Engineer: The target is HPr, a phosphocarrier protein from actinomycetes, and the binder is a nanobody.

Target sequence: MPDRSVVIASANGLHARPASLFVQAVAASGLAVELTRGDKTLNASSILGLISLGLQHGDEVTLHAEGDNADAVLDDLAGFLGTDHDA

Starting nanobody: QVQLVESGGGLVQAGGSLRLACIASGRTSGLYAMAWFRQAPGKEREFVAAIMWRDGTTYYGESVKGRFTISRDNAKNTVYLQMNRLKPEDTAVYFCAAEVHYILPSGAPLAELFWGQGTQVTVSS

Folding the sequences together gives this model.
Amino acid sequence: MPDRSVVIASANGLHARPASLFVQAVAASGLAVELTRGDKTLNASSILGLISLGLQHGDEVTLHAEGDNADAVLDDLAGFLGTDHDA
Amino acid sequence: QVQLVESGGGLVQAGGSLRLACIASGRTSGLYAMAWFRQAPGKEREFVAAIMWRDGTTYYGESVKGRFTISRDNAKNTVYLQMNRLKPEDTAVYFCAAEVHYILPSGAPLAELFWGQGTQVTVSS
């Protein structure tokens, strides 16, 4: 089952604006993507859920998806989170 | 379509309180969460508080934790924000947001976000 871990690179964490862009990327993938931080897992298409995790710079999250295209989708989404959108 | 109507904004002295309300109407059968965001002049829109519609779980931005309380009335599709011990830095336009979930024909779950018009909150020193 494909998983991809990534560290949040945005200097102010995954606040509303980068969270919105990330959710749009999830929607564009066509896959049901899950995001886990610690003991909490949520649907990565939920902007409000993502914001509510309080994701800060340096936090590690795990993305999960299934499907033939899942590895490519997870690479793209992890790349987004690993980019500093506050620069 | 979901329509959001905010009310309760205004001018208040530092240390005072205000209560905002937001009523959601329209296609609310898939309503997943409601939230408050705020935007001060020259700043990005900032997360204030959210409530998950299904289980009532609440979340707060760090700058308002302990001072603001989000609550809901499911029967009225209404979310509230109780703002206590207000500070000049709380001055902003406060926007209600609602997130609706649905499933595309492809089977993928999607979330759709709706915004209110905003209500001005001004805290004088």

Which part of HPr is involved?

Analyst: The site comprises target A16, S20, V23, Q24, A27, I47, L48, I51 and S52 in helices, and N12, H15, S45 and S46 in loops. Numbering is sequential along each chain, with no antibody scheme. All structures and binding outcomes here are computed, not measured.

Engineer: The opening round is E99T, in the binder's CDR3. What happens?

Analyst: The starting design has no reliable placement on HPr, so the contacts of E99 are unknown. Predicted affinity decreases. The threonine variant cannot be placed either, which leaves the loss unexplained.

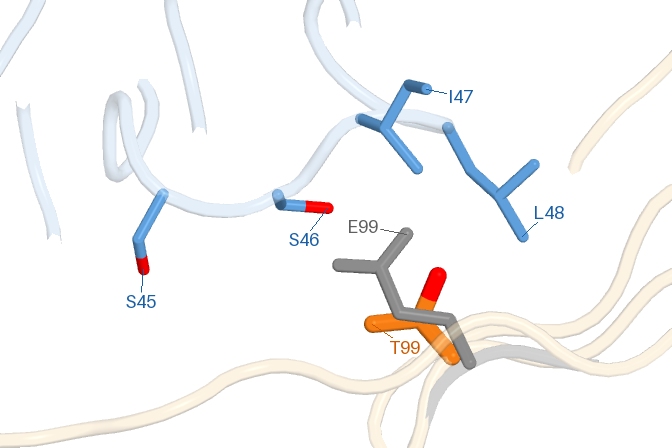
E99T near target S45, S46, I47 and L48, with the old side chain gray, the new one orange and target residues blue. Only one of the repeated predictions is pictured each time, with dashes for its possible hydrogen bonds; a bond that most other predictions lack is treated as absent in the text.

Engineer: And E99V, with a purely nonpolar side chain?

Analyst: That is also expected to hurt. The pose remains uncertain, but both replacements remove charge and length, so either property may matter.

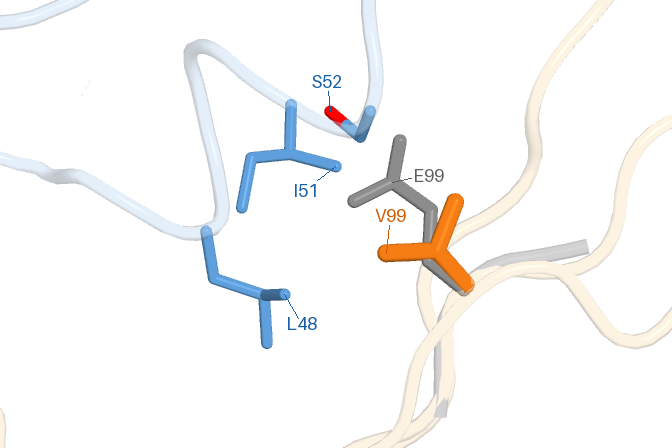
E99V near target L48, I51 and S52, with the old binder laid onto the new pose.

Engineer: What about Y59H in CDR2?

Analyst: The tyrosine has no known partners at this stage. Predicted binding stays about the same, and the smaller ring does not settle the pose.

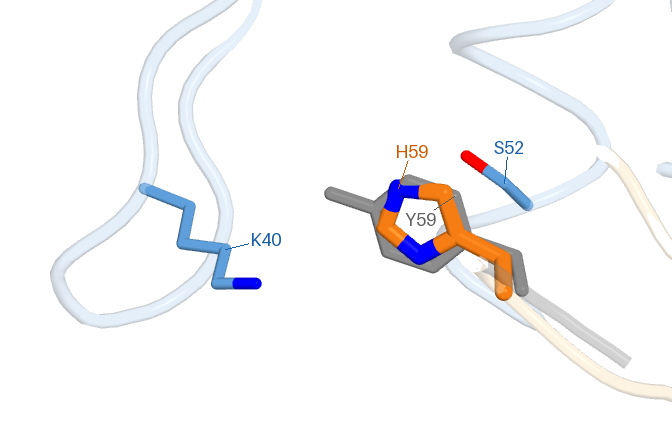
Y59H with target K40 and S52.

Engineer: How does M34V in CDR1 fare?

Analyst: The methionine's contacts are likewise unknown. A short, branched valine makes no real difference to expected affinity, and placement is still doubtful.

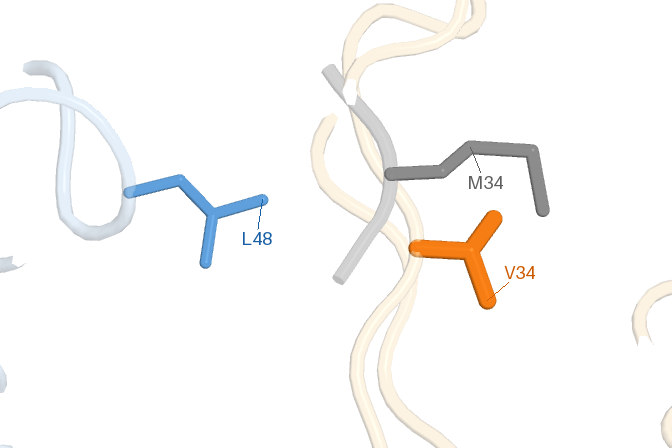
M34V with target L48.

Engineer: P109M trades a rigid CDR3 proline for a flexible side chain. Does that register?

Analyst: Hardly, as the variant is predicted to bind about as well. Neither version gives dependable contacts.

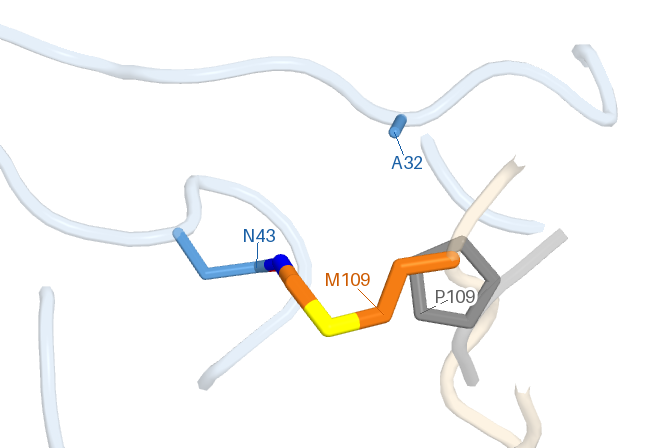
P109M with target A32 and N43.

Engineer: Next door, A108I adds hydrophobic bulk. What follows?

Analyst: The alanine has no established partner, and the prediction is essentially unchanged. Isoleucine leaves the pose unresolved.

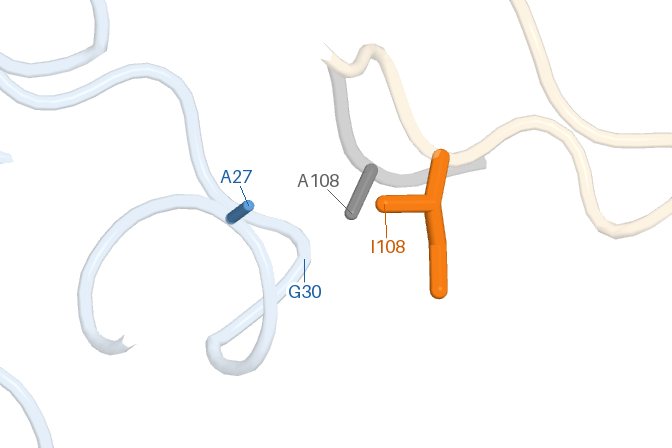
A108I near target A27 and G30, with the old binder laid onto the new pose.

Engineer: What about two CDR3 leucines, E99L+P109L?

Analyst: This is expected to be a weaker binder, with no trustworthy contacts before or after. Neither replacement can be blamed alone, though the result fits the earlier losses on removing E99.

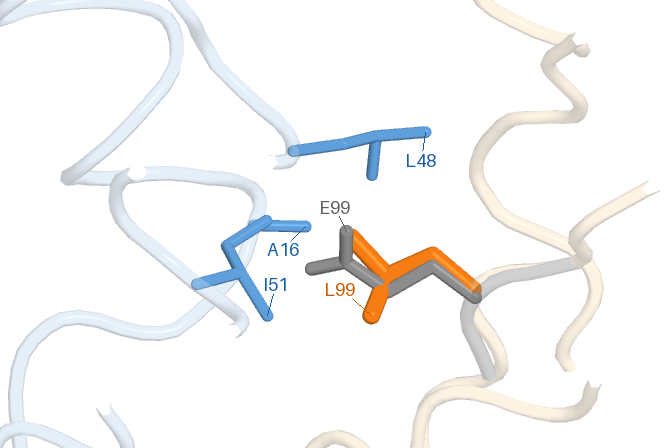
E99L near target A16, L48 and I51, with the old binder laid onto the new pose.

Engineer: M52E puts a charge into CDR2. What does that do?

Analyst: What the methionine touches is unknown. Predicted affinity increases, and this becomes the working design. The nanobody now has a pose that can be interpreted, yet its E52 makes no consistent contact with HPr, so the contacts don't explain the gain.

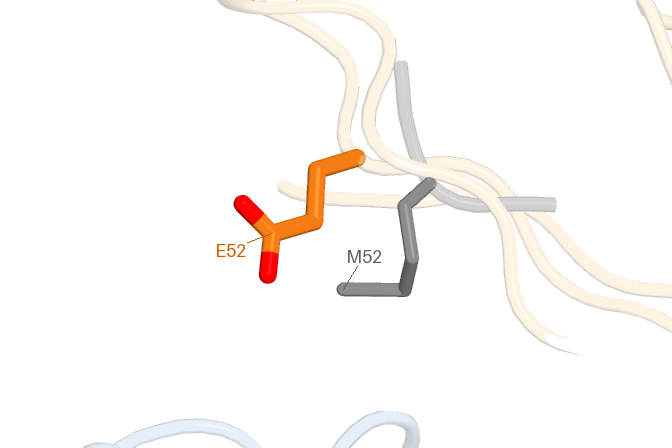
M52E, with no target residue close enough to be drawn.

Engineer: On that background, how does L110F in CDR3 do?

Analyst: The leucine rests against target Q24. Replacing it is a predicted loss, and the pose becomes uncertain again. The larger ring may be hard to accommodate in this version of the interface.

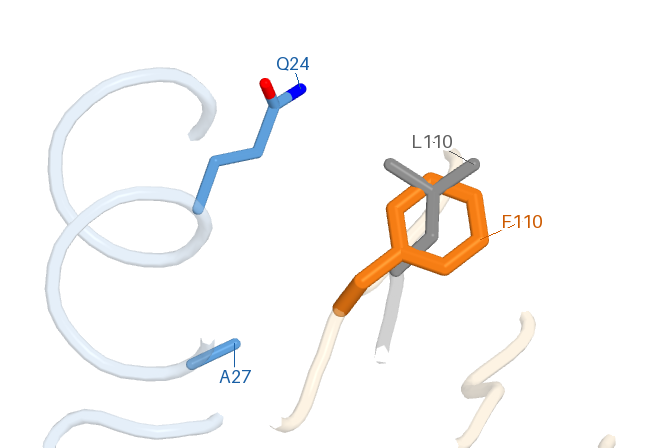
L110F near target Q24 and A27, with the variant laid onto the earlier design's pose.

Engineer: And L110I, at that same contact with target Q24?

Analyst: Expected binding holds level. Isoleucine only grazes Q24, while binder Y32 gains a hydrogen bond to target S45, perhaps in compensation. The working design keeps leucine.

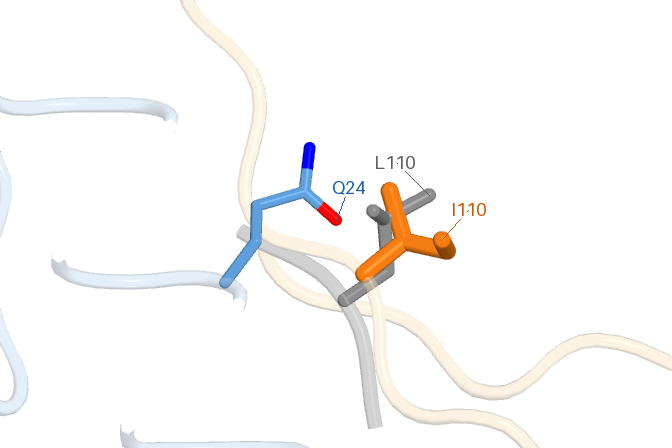
L110I with target Q24.

Engineer: What comes of S106G+E112Y, both in CDR3?

Analyst: S106 has no lasting contact with HPr, and E112 just brushes target I47. The pair is predicted to be neutral. Glycine makes no steady contact either and tyrosine still only brushes I47, so the ring seems to add little buried surface.

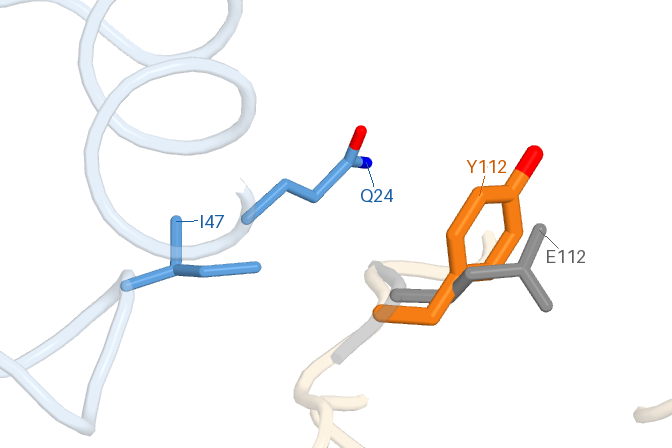
E112Y with target Q24 and I47.

Engineer: Back at the CDR3 proline, what about P109V?

Analyst: P109 now lies against target A27. The variant is predicted to bind worse. Valine meets target S45 instead, and binder L110 loses its contact with Q24. Proline may help hold the loop against that helix in this pose, although P109M was neutral before any pose was defined.

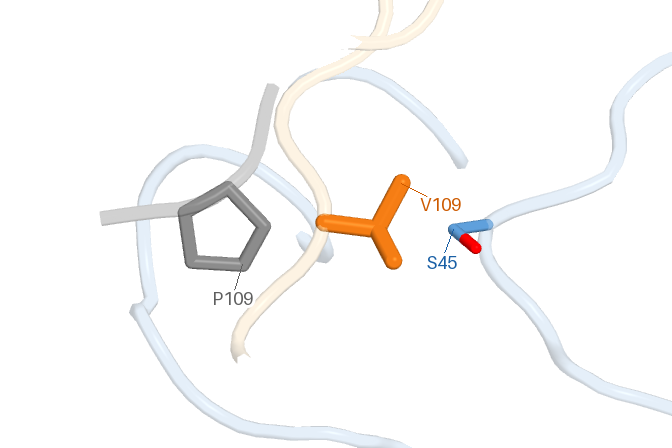
P109V near target S45, with the old binder laid onto the new pose.

Engineer: A35F puts a much larger side chain into CDR1. How does it turn out?

Analyst: The alanine sits against target L48. The replacement is expected to help and joins M52E in the working design. Phenylalanine keeps that contact, and binder Y32 and E52 now reach L48 too. Binder F37 trades L48 for target A16, binder F47 leaves target S52, and binder E99 loses a hydrogen bond to target S46. Fuller enclosure of the hydrophobic L48 plausibly outweighs those losses.

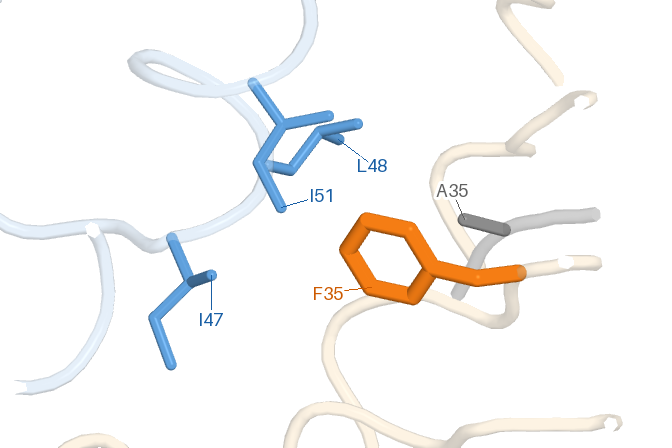
A35F with target I47, L48 and I51.

Engineer: What happens with H101Y+A111L in CDR3?

Analyst: H101 contacts target S46, and A111 contacts target I47. Predicted affinity decreases sharply, and the pose shifts. Y101 has no stable partner, while L111 lies against target S45 and S46, with a backbone hydrogen bond to S45. Binder F35 gains target I47 and binder E99 regains its bond to S46, but binder Y32 loses S46 and W115 loses target A16. The added bulk may push the binder out of position, though the two replacements cannot be separated.

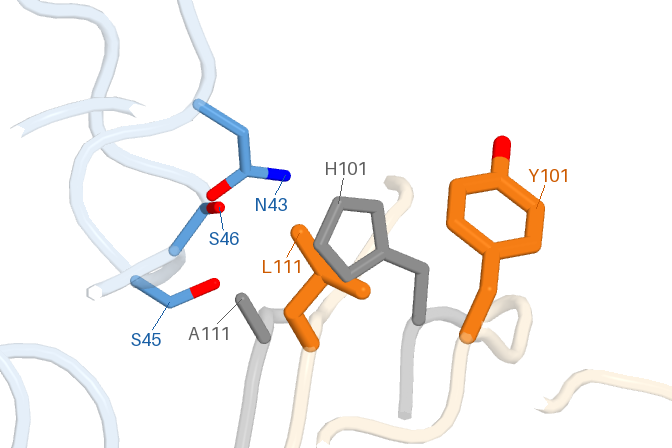
H101Y+A111L near target N43, S45 and S46, with the old binder laid onto the new pose.

Engineer: And Y59I in CDR2?

Analyst: The tyrosine now leans on target L48 and S52. Isoleucine is expected to hurt. It touches both residues too, but binder H101 loses target S46. A flat ring may suit this surface better than a branched chain, which would fit the earlier tolerance of histidine.

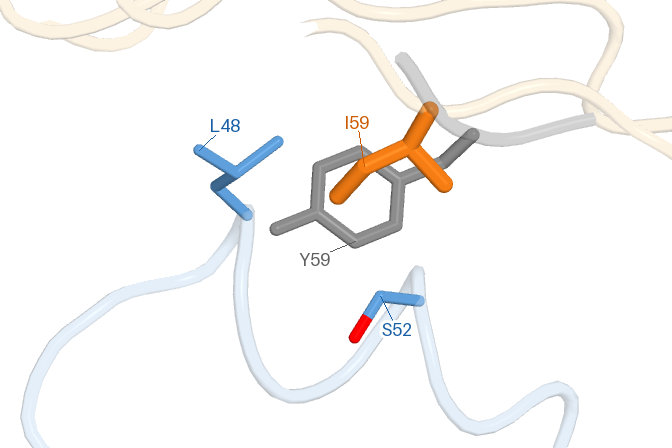
Y59I with target L48 and S52.

Engineer: What does L110F do with F35 in place?

Analyst: Here the leucine only skims target Q24. Predicted affinity is about unchanged, so the working design stays as it is. Phenylalanine makes fuller contact with Q24, and its earlier penalty apparently depends on the surrounding interface.

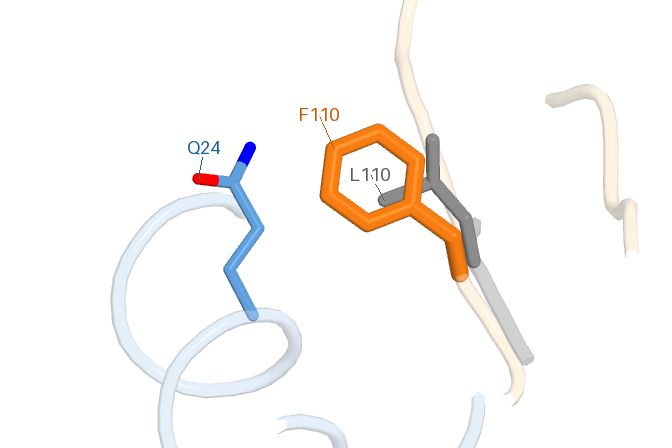
L110F with target Q24.

Engineer: And the combination L110F+A111P?

Analyst: Beforehand, L110 skims target Q24 and A111 rests on target I47. The pair gives a predicted gain, and both enter the working design. F110 lies against target Q24 and A27, while P111 covers target V23 and I47 and makes a backbone hydrogen bond to Q24. Since L110F alone is neutral, proline makes the difference, perhaps by stiffening the loop against the helix. Whether it would help without F110 is untested.

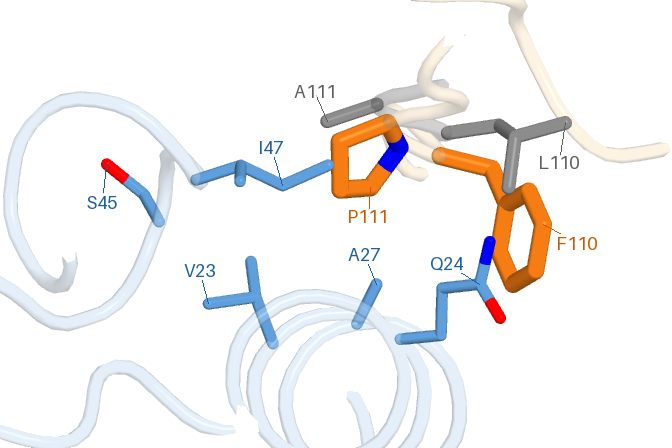
L110F+A111P with target V23, Q24, A27, S45 and I47.

Engineer: E112D shortens the neighbouring acidic side chain. What is the result?

Analyst: The glutamate lightly touches target Q24 and I47. Expected affinity scarcely moves, so E112 stays. Aspartate forms a hydrogen bond to Q24, which may only repay the cost of shedding water.

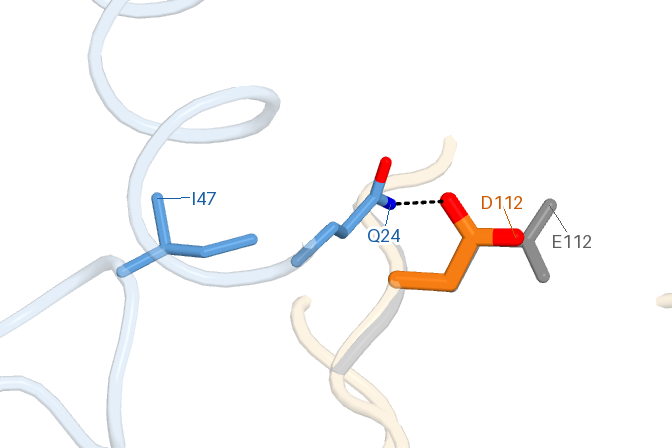
E112D with target Q24 and I47.

Engineer: Which design comes out best overall?

Analyst: The one carrying A35F+M52E+L110F+A111P. It is predicted to bind far better than the start, with moderate confidence in the modelled interface.

Its sequence: QVQLVESGGGLVQAGGSLRLACIASGRTSGLYAMFWFRQAPGKEREFVAAIEWRDGTTYYGESVKGRFTISRDNAKNTVYLQMNRLKPEDTAVYFCAAEVHYILPSGAPFPELFWGQGTQVTVSS

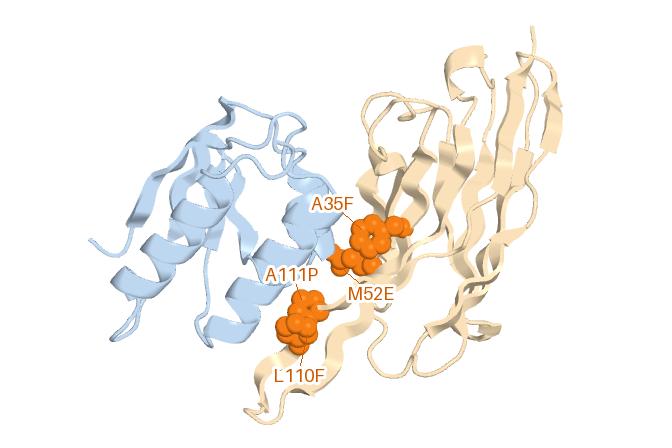
The whole final complex, with the target pale blue, the binder pale orange and side chains that differ from the start as orange spheres.

Engineer: So what does this target want from a binder?

Analyst: The predictions favor a largely aromatic enclosure around target L48, formed by binder Y32, A33, F35, E52 and Y59. Phenylalanine is preferred to alanine at 35, and tyrosine to isoleucine at 59. Glutamate is favored at 52, for unclear reasons. The framework extends this surface, with binder F37 and F47 on target I51, F37 and W115 on target A16, and E44 on target N12.

In CDR3, they favor glutamate at 99, which hydrogen bonds to the backbone of target I47 and L48 in the final model, with binder H101 against target S46. They also favor keeping P109 and pairing F110 with a compact, rigid P111 against target V23, Q24, A27 and I47.

They argue against shorter, uncharged residues at binder position 99, valine at 109, and enlarging 101 and 111 together. An extra hydrogen bond alone, as with D112, is no assurance of a predicted gain.